# Side-chain recognition between a minibinder and AF_1786

The starting design is a 66-residue minibinder that lies against its target chiefly through its second helix. The target is AF_1786, an uncharacterized protein from Archaeoglobus fulgidus. Every structure and binding outcome described here is computed, and none has been measured.

Target sequence: MRSEVVNMLEYLYPLRTYLIVSGVEKPNVMTADWVVPLSFSPQLLGVAIGHSRYTHSLIKECGEFVVAVPTIELLKDVWKAGTLSGAKENKMEKLSLTLVESKKVKVPSIKECQANLECRVVKEVETGDHTLFVGEILHVTHGDAFKDGKPDINYKFVMHASFGKNFTTNSSERFEP

Starting binder: KKYDDDFDDVDAMLEKLDEAKSSDNEAFNSAVDLLEMQMFEGAADADEIRRKAEELAREYGIDLDQ

Co-folded model of the target and the binder:
């Protein structure tokens, strides 16, 4: 029996899971775990997108993207968005997600998500087989899972528990240090 | 111009491999999980994922056409 090399990135899991929207004339939705807040002033986040994903080319072309925050009832679409090719004409027809007009960017937002962070690319960093797109957050729309700028942890946000079809959610328990 | 534009039949192949996972074959399960993650994150294009899926199916005797 051969020993397989364990992928060491899995030691960072579980991670939150998001949907990334880009493209203006033909928008695409892709699933991504590798999203990170980067700065308070200006408010920046980063999303690492693999070079082979269609969304990579869309972000490069249009310079904008939306980070959408799903809850667990969207899990089937979260998986499909991460595995279906966005270059194919019918991907969006296979998803039960509604694209709506954003406030500050041309890239649409996702109606069913609890937050849509509208971003403009301000920097790109090549990171091996991914590009880290650094986006300035220009606007946020949100639903009931956020109140007074705070997440309601009674809502079940999507988390990728480990590699593969292995998902979980946040706990609703609060702890104080 | 090779990117993830032909993933539909690759997705079907990965579904077959995922359905073949069992608690008795952790090495196979982990290999499927890694392959799914490589596609999910875009670390490989559709042709590479297809090749790896076919190799994995051959190694473990999984019929991808059923």

Target residues are always identified as such; all others belong to the binder. Along helix 2, Asp33, Leu34 and Met37 gather around target Phe163, Phe40 sits among target Thr31, Trp79, Gly82 and His160, and Glu41 rests against target Trp34. Just beyond the helix, Gly42 makes a backbone hydrogen bond to target Ser52. The N-terminal loop and helix 1 add salt bridges to target Arg53, Lys88 and Lys94.

Each design is made from, and compared with, the best one so far, called the template.

## 1. F40T

After F40T, the binder is predicted to bind more loosely. Phe40 fills the space beside target Trp79 and His160, so the loss of its ring may deprive this template of an anchor. The variant cannot be placed reliably on the target, however, and the threonine's contacts are unknown. The starting design remains the template.

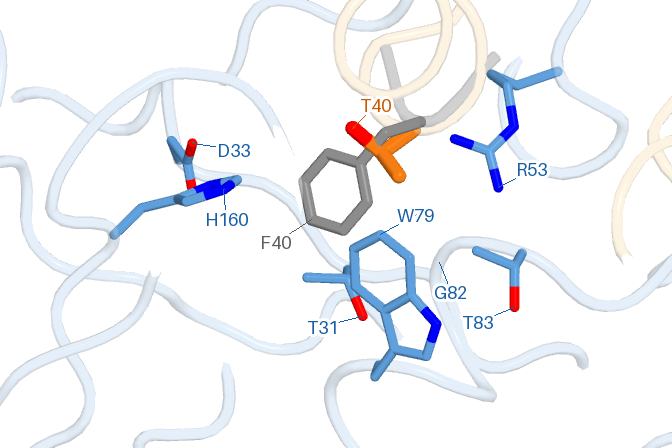
F40T, with the old side chain in gray, the new one in orange and target residues, including Trp79 and His160, in blue. Dashes in these pictures mark polar contacts in a single prediction; the text follows the consensus of the predictions, so the two can differ.

## 2. S30R/E36Y

S30R/E36Y slightly stabilizes the modelled complex. Ser30 has no steady partner, whereas the longer arginine reaches target Met1. Tyr36 keeps the glutamate's contact with target Trp79 and adds target Lys165. An aromatic ring plausibly suits both an indole and a lysine's aliphatic stem, although either replacement could account for the gain. Both are carried forward.

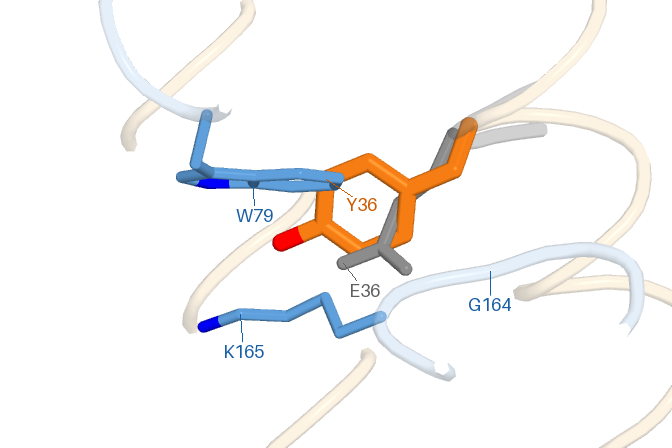
E36Y beside target Trp79, Gly164 and Lys165.

## 3. K1Q/Y3H/D4R/D5Y

With K1Q/Y3H/D4R/D5Y in the N-terminal loop, predicted binding stays about the same. His3 gives up the tyrosine's packing against target Tyr54 and Ser57, while the other positions have marginal contacts at most, before or after. The loop appears to contribute little, and the template is unchanged.

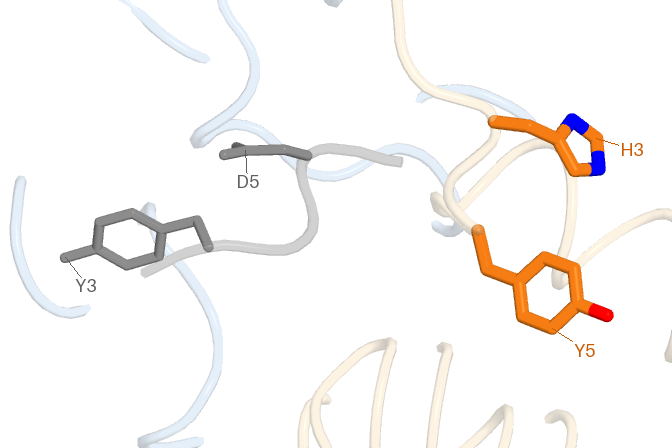
Y3H and D5Y, with the old binder laid onto the new pose and no target residue near enough to draw.

## 4. D8E/D11I/E15D/A27N

Introduced into the template, D8E/D11I/E15D/A27N produces a slight gain in computed binding. On helix 1, positions 8 and 15 stay acidic and keep their respective salt bridges to target Lys94 and Lys165. Position 27 still only grazes target Val5. The clearest difference is that Ile11 packs against target Thr83, which the aspartate hardly reaches. This nonpolar contact may help, but it is not tested alone. All four replacements enter the template.

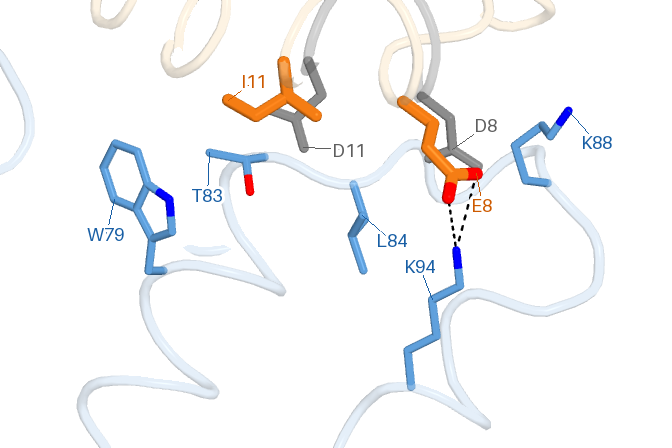
D8E and D11I near target Thr83, Lys88 and Lys94.

## 5. K2H/D15W/D33V/F40W

For K2H/D15W/D33V/F40W, predicted affinity falls. Trp40 keeps the phenylalanine's contacts, adds target Thr83 and Phe167, and hydrogen-bonds to target Asp33. Trp15 trades its salt bridge for packing along target Phe163 to Lys165, Val33 loses target Gly164, and position 2 remains free. The bridge from Glu8 to target Lys94 also disappears. Lost charge pairs or crowding may outweigh the added packing, and the design is set aside.

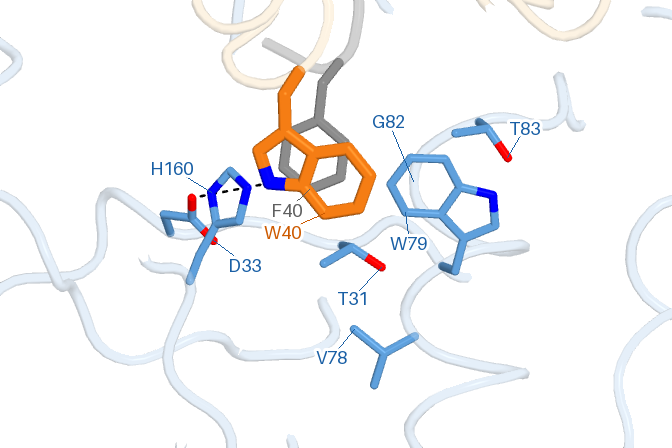
F40W among target Asp33, Trp79, Thr83 and His160.

## 6. E41Q

E41Q leaves expected affinity essentially intact. Glu41 lies close to the like charge of target Asp33; neutral glutamine hydrogen-bonds to that carboxylate and stays against target Trp34. The chemistry looks better, but a backbone bond to target Gly50 and the bridge from Asp6 to target Lys88 are lost, perhaps offsetting it. The template keeps Glu41.

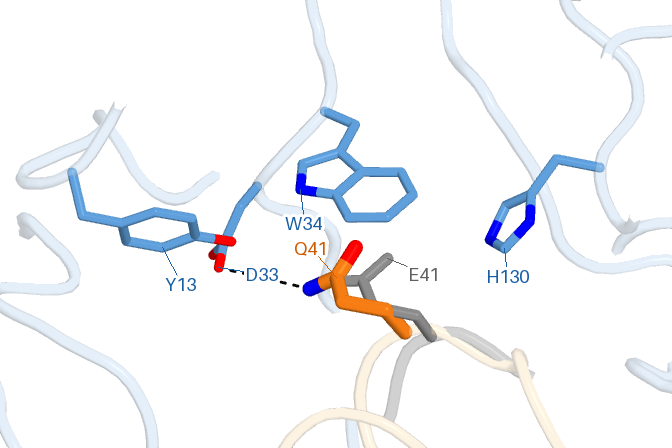
E41Q beside target Asp33, Trp34 and His130.

## 7. D4I/F7D

After D4I/F7D, the binder is predicted to bind much as before. Position 4, previously unengaged, gains packing and a backbone hydrogen bond with target Ser52. Asp7 loses the phenylalanine's contact with target Arg53, which pairs with Asp5 instead. These and other shifts seem to balance, and neither replacement is kept.

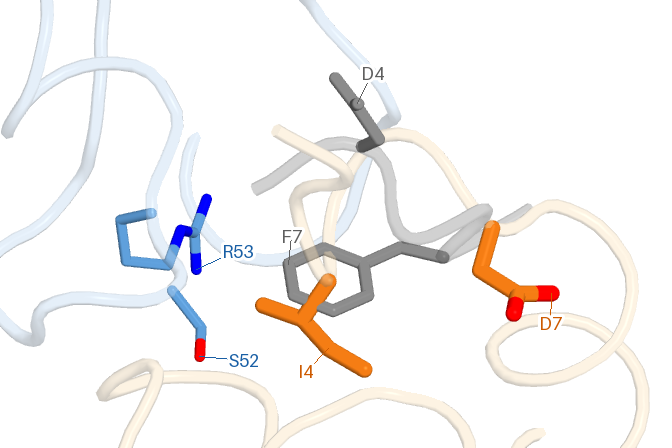
D4I and F7D near target Ser52 and Arg53, with the old binder laid onto the new pose.

## 8. E26K/M37S/M39H/E41Q

The outcome of E26K/M37S/M39H/E41Q is a slightly more stable modelled complex. Ser37 gives up the methionine's contact with target His160 but stays against target Phe163 and hydrogen-bonds to the backbone of target Gly164. His39 exchanges packing on target Thr83 for a hydrogen bond to its backbone and adds a backbone bond to target Arg53. Gln41 again pairs with target Asp33, while position 26 has no steady partner.

Since E41Q alone is neutral, the gain probably needs the other replacements, perhaps through their bonds to the target's main chain. All four are carried forward.

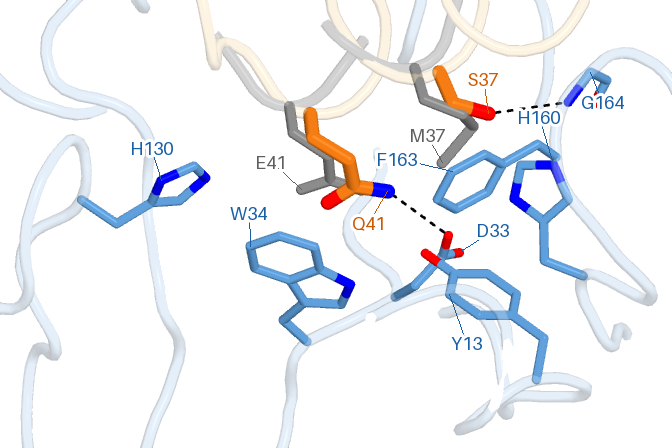
E41Q and M37S with target Asp33, Trp34, Phe163 and Gly164.

## 9. N27E/Q41M

If N27E/Q41M is made in this binder, predicted binding goes down. Position 27 remains at the fringe, near target Ser3. Met41 packs against target Asp33 and Trp34 but cannot donate the glutamine's hydrogen bond. A nonpolar group beside a carboxylate is a plausible cost, though its effect is not isolated. The template stands.

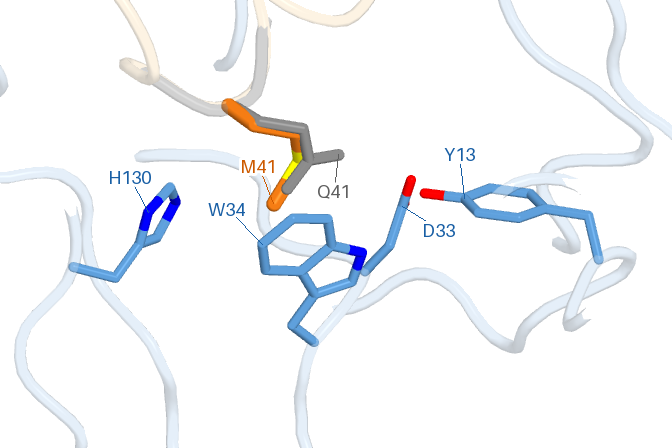
Q41M next to target Asp33, Trp34 and His130.

## 10. H39R/Q41M

Introduced into the template, H39R/Q41M probably produces a loss in computed binding. Met41 again forfeits the hydrogen bond to target Asp33. Arg39 loses the histidine's hydrogen bonds and brings a positive charge close to target Arg53. Either mismatch could matter, and neither replacement is retained.

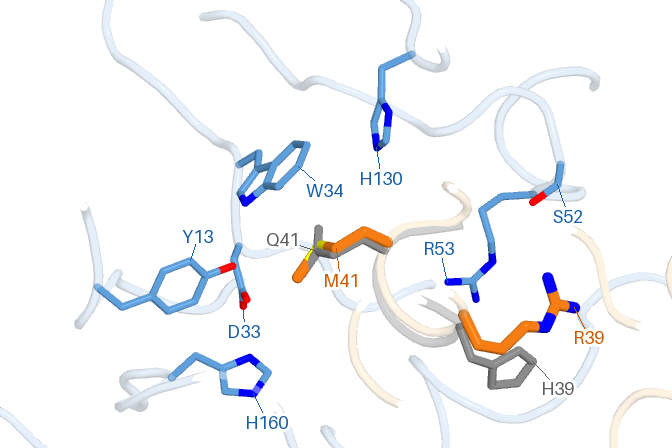
Q41M and H39R with target Asp33, Trp34 and Arg53.

## 11. G42W

For G42W, predicted affinity falls below the template's. Tryptophan reaches target Met30, Arg53 and Gly82, but the glycine's backbone bond to target Ser52 is lost, as is that from Phe40 to target Arg53. A bulky side chain here apparently disturbs the close approach of the main chain. Gly42 stays.

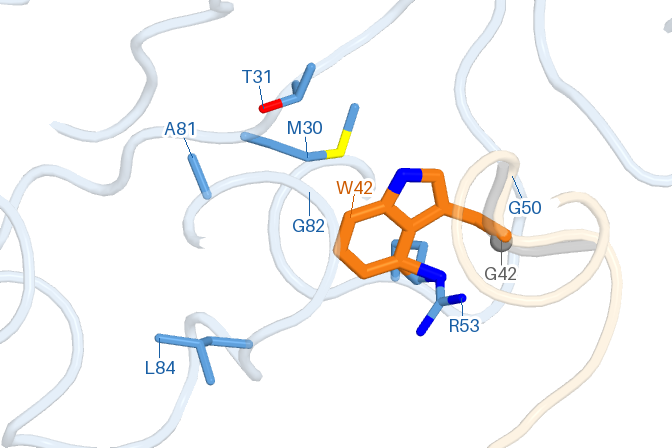
G42W among target Met30, Arg53 and Gly82.

## 12. R30F

R30F slightly compromises expected affinity. In this template Arg30 only brushes target Val5, whereas phenylalanine lies against target Val6. Farther along the helix, Leu34 leaves target Val5, and Ser37 and Phe40 lose their hydrogen bonds to the target. The new contact may nudge helix 2 out of position, and Arg30 is kept.

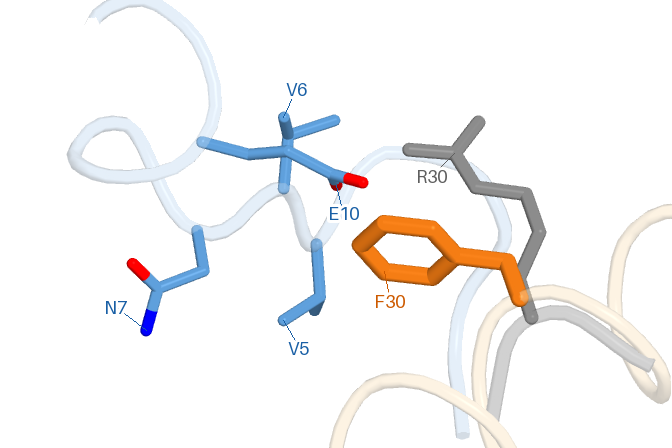
R30F beside target Val5, Val6 and Asn7.

## 13. Q41W/E59T

After Q41W/E59T, the binder is predicted to hold the target more loosely. Trp41 preserves the glutamine's contacts, including a hydrogen bond to target Asp33, and adds target Tyr13, His160 and Phe163. On helix 3, Thr59 loses only faint contacts with the target's N-terminus. Leu34 also leaves target Val5, but the contacts do not clearly explain the result. The template is unchanged.

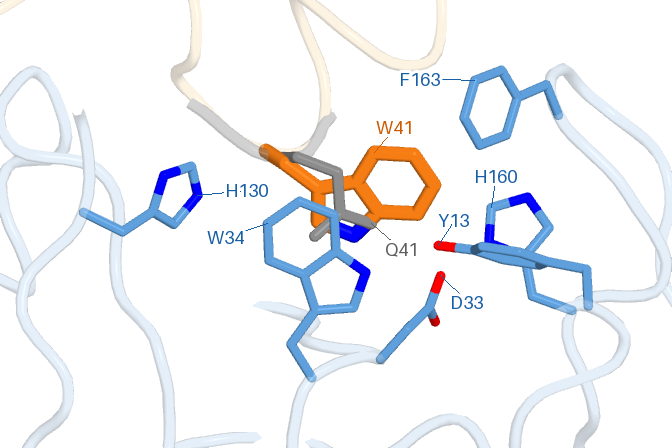
Q41W among target Tyr13, Asp33, Trp34, His160 and Phe163.

## 14. F40T

In the present template, F40T stabilizes the modelled complex. Threonine gives up the ring's packing against target Thr31, Trp79, Gly82 and His160 but keeps the backbone bond to target Arg53. Neighbouring Gln41 rearranges: it releases target Asp33, gains a backbone bond with target Gly50, and now uses its side chain to bond to target His130.

A smaller residue may let the helix end settle more closely. The opposite result in design 1 suggests that this pays only when the intervening replacements support the pose. Thr40 is retained.

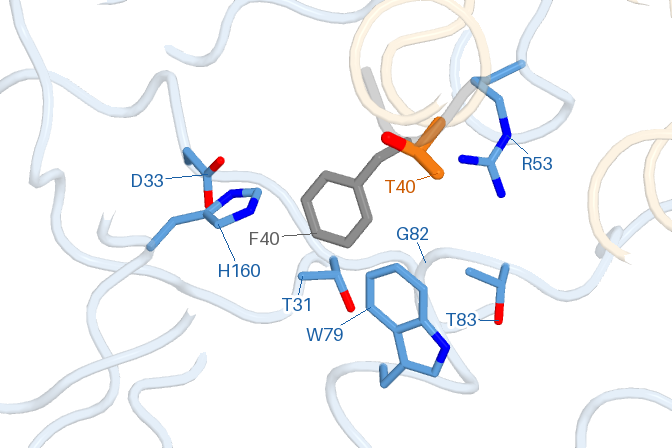
F40T with target Asp33, Arg53, Trp79 and His160.

## What the target asks of a binder

Design 14 is the best overall and is predicted to bind far better than the start, with moderate confidence in its interface. It combines the replacements of designs 2, 4, 8 and 14.

Final binder: KKYDDDFEDVIAMLDKLDEAKSSDNKNFNRAVDLLYSQHTQGAADADEIRRKAEELAREYGIDLDQ

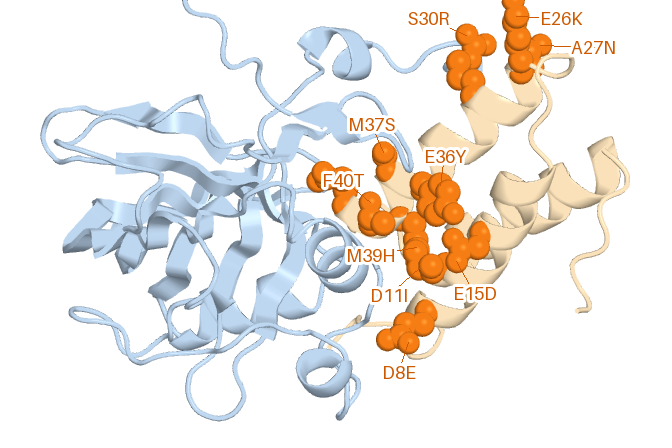
The whole final complex, with the target in pale blue, the binder in pale orange and side chains that differ from the start as orange spheres.

The predictions favor an interface carried by helix 2 and the following turn, where Thr40, Gln41 and Gly42 present backbone groups to the target stretch from Gly50 to Arg53. They favor glycine at position 42, a medium-sized polar side chain at 41 and, in the final context only, a small one at 40.

Packing surrounds this polar center: Asp33, Leu34 and Ser37 meet target Phe163, aromatic Tyr36 meets target Trp79, and nonpolar Ile11 meets target Thr83. An acid at position 8 pairs with a target lysine. These features accompany the best predictions, although their separate contributions are untested. The N-terminal loop appears tolerant of change.

The predictions disfavor tryptophan at 42 and, slightly, phenylalanine at 30. They also disfavor the combinations containing tryptophan at 40 or 41, methionine at 41 or, less certainly, arginine at 39. On this surface, they tend to favor well-placed hydrogen bonds over added bulk.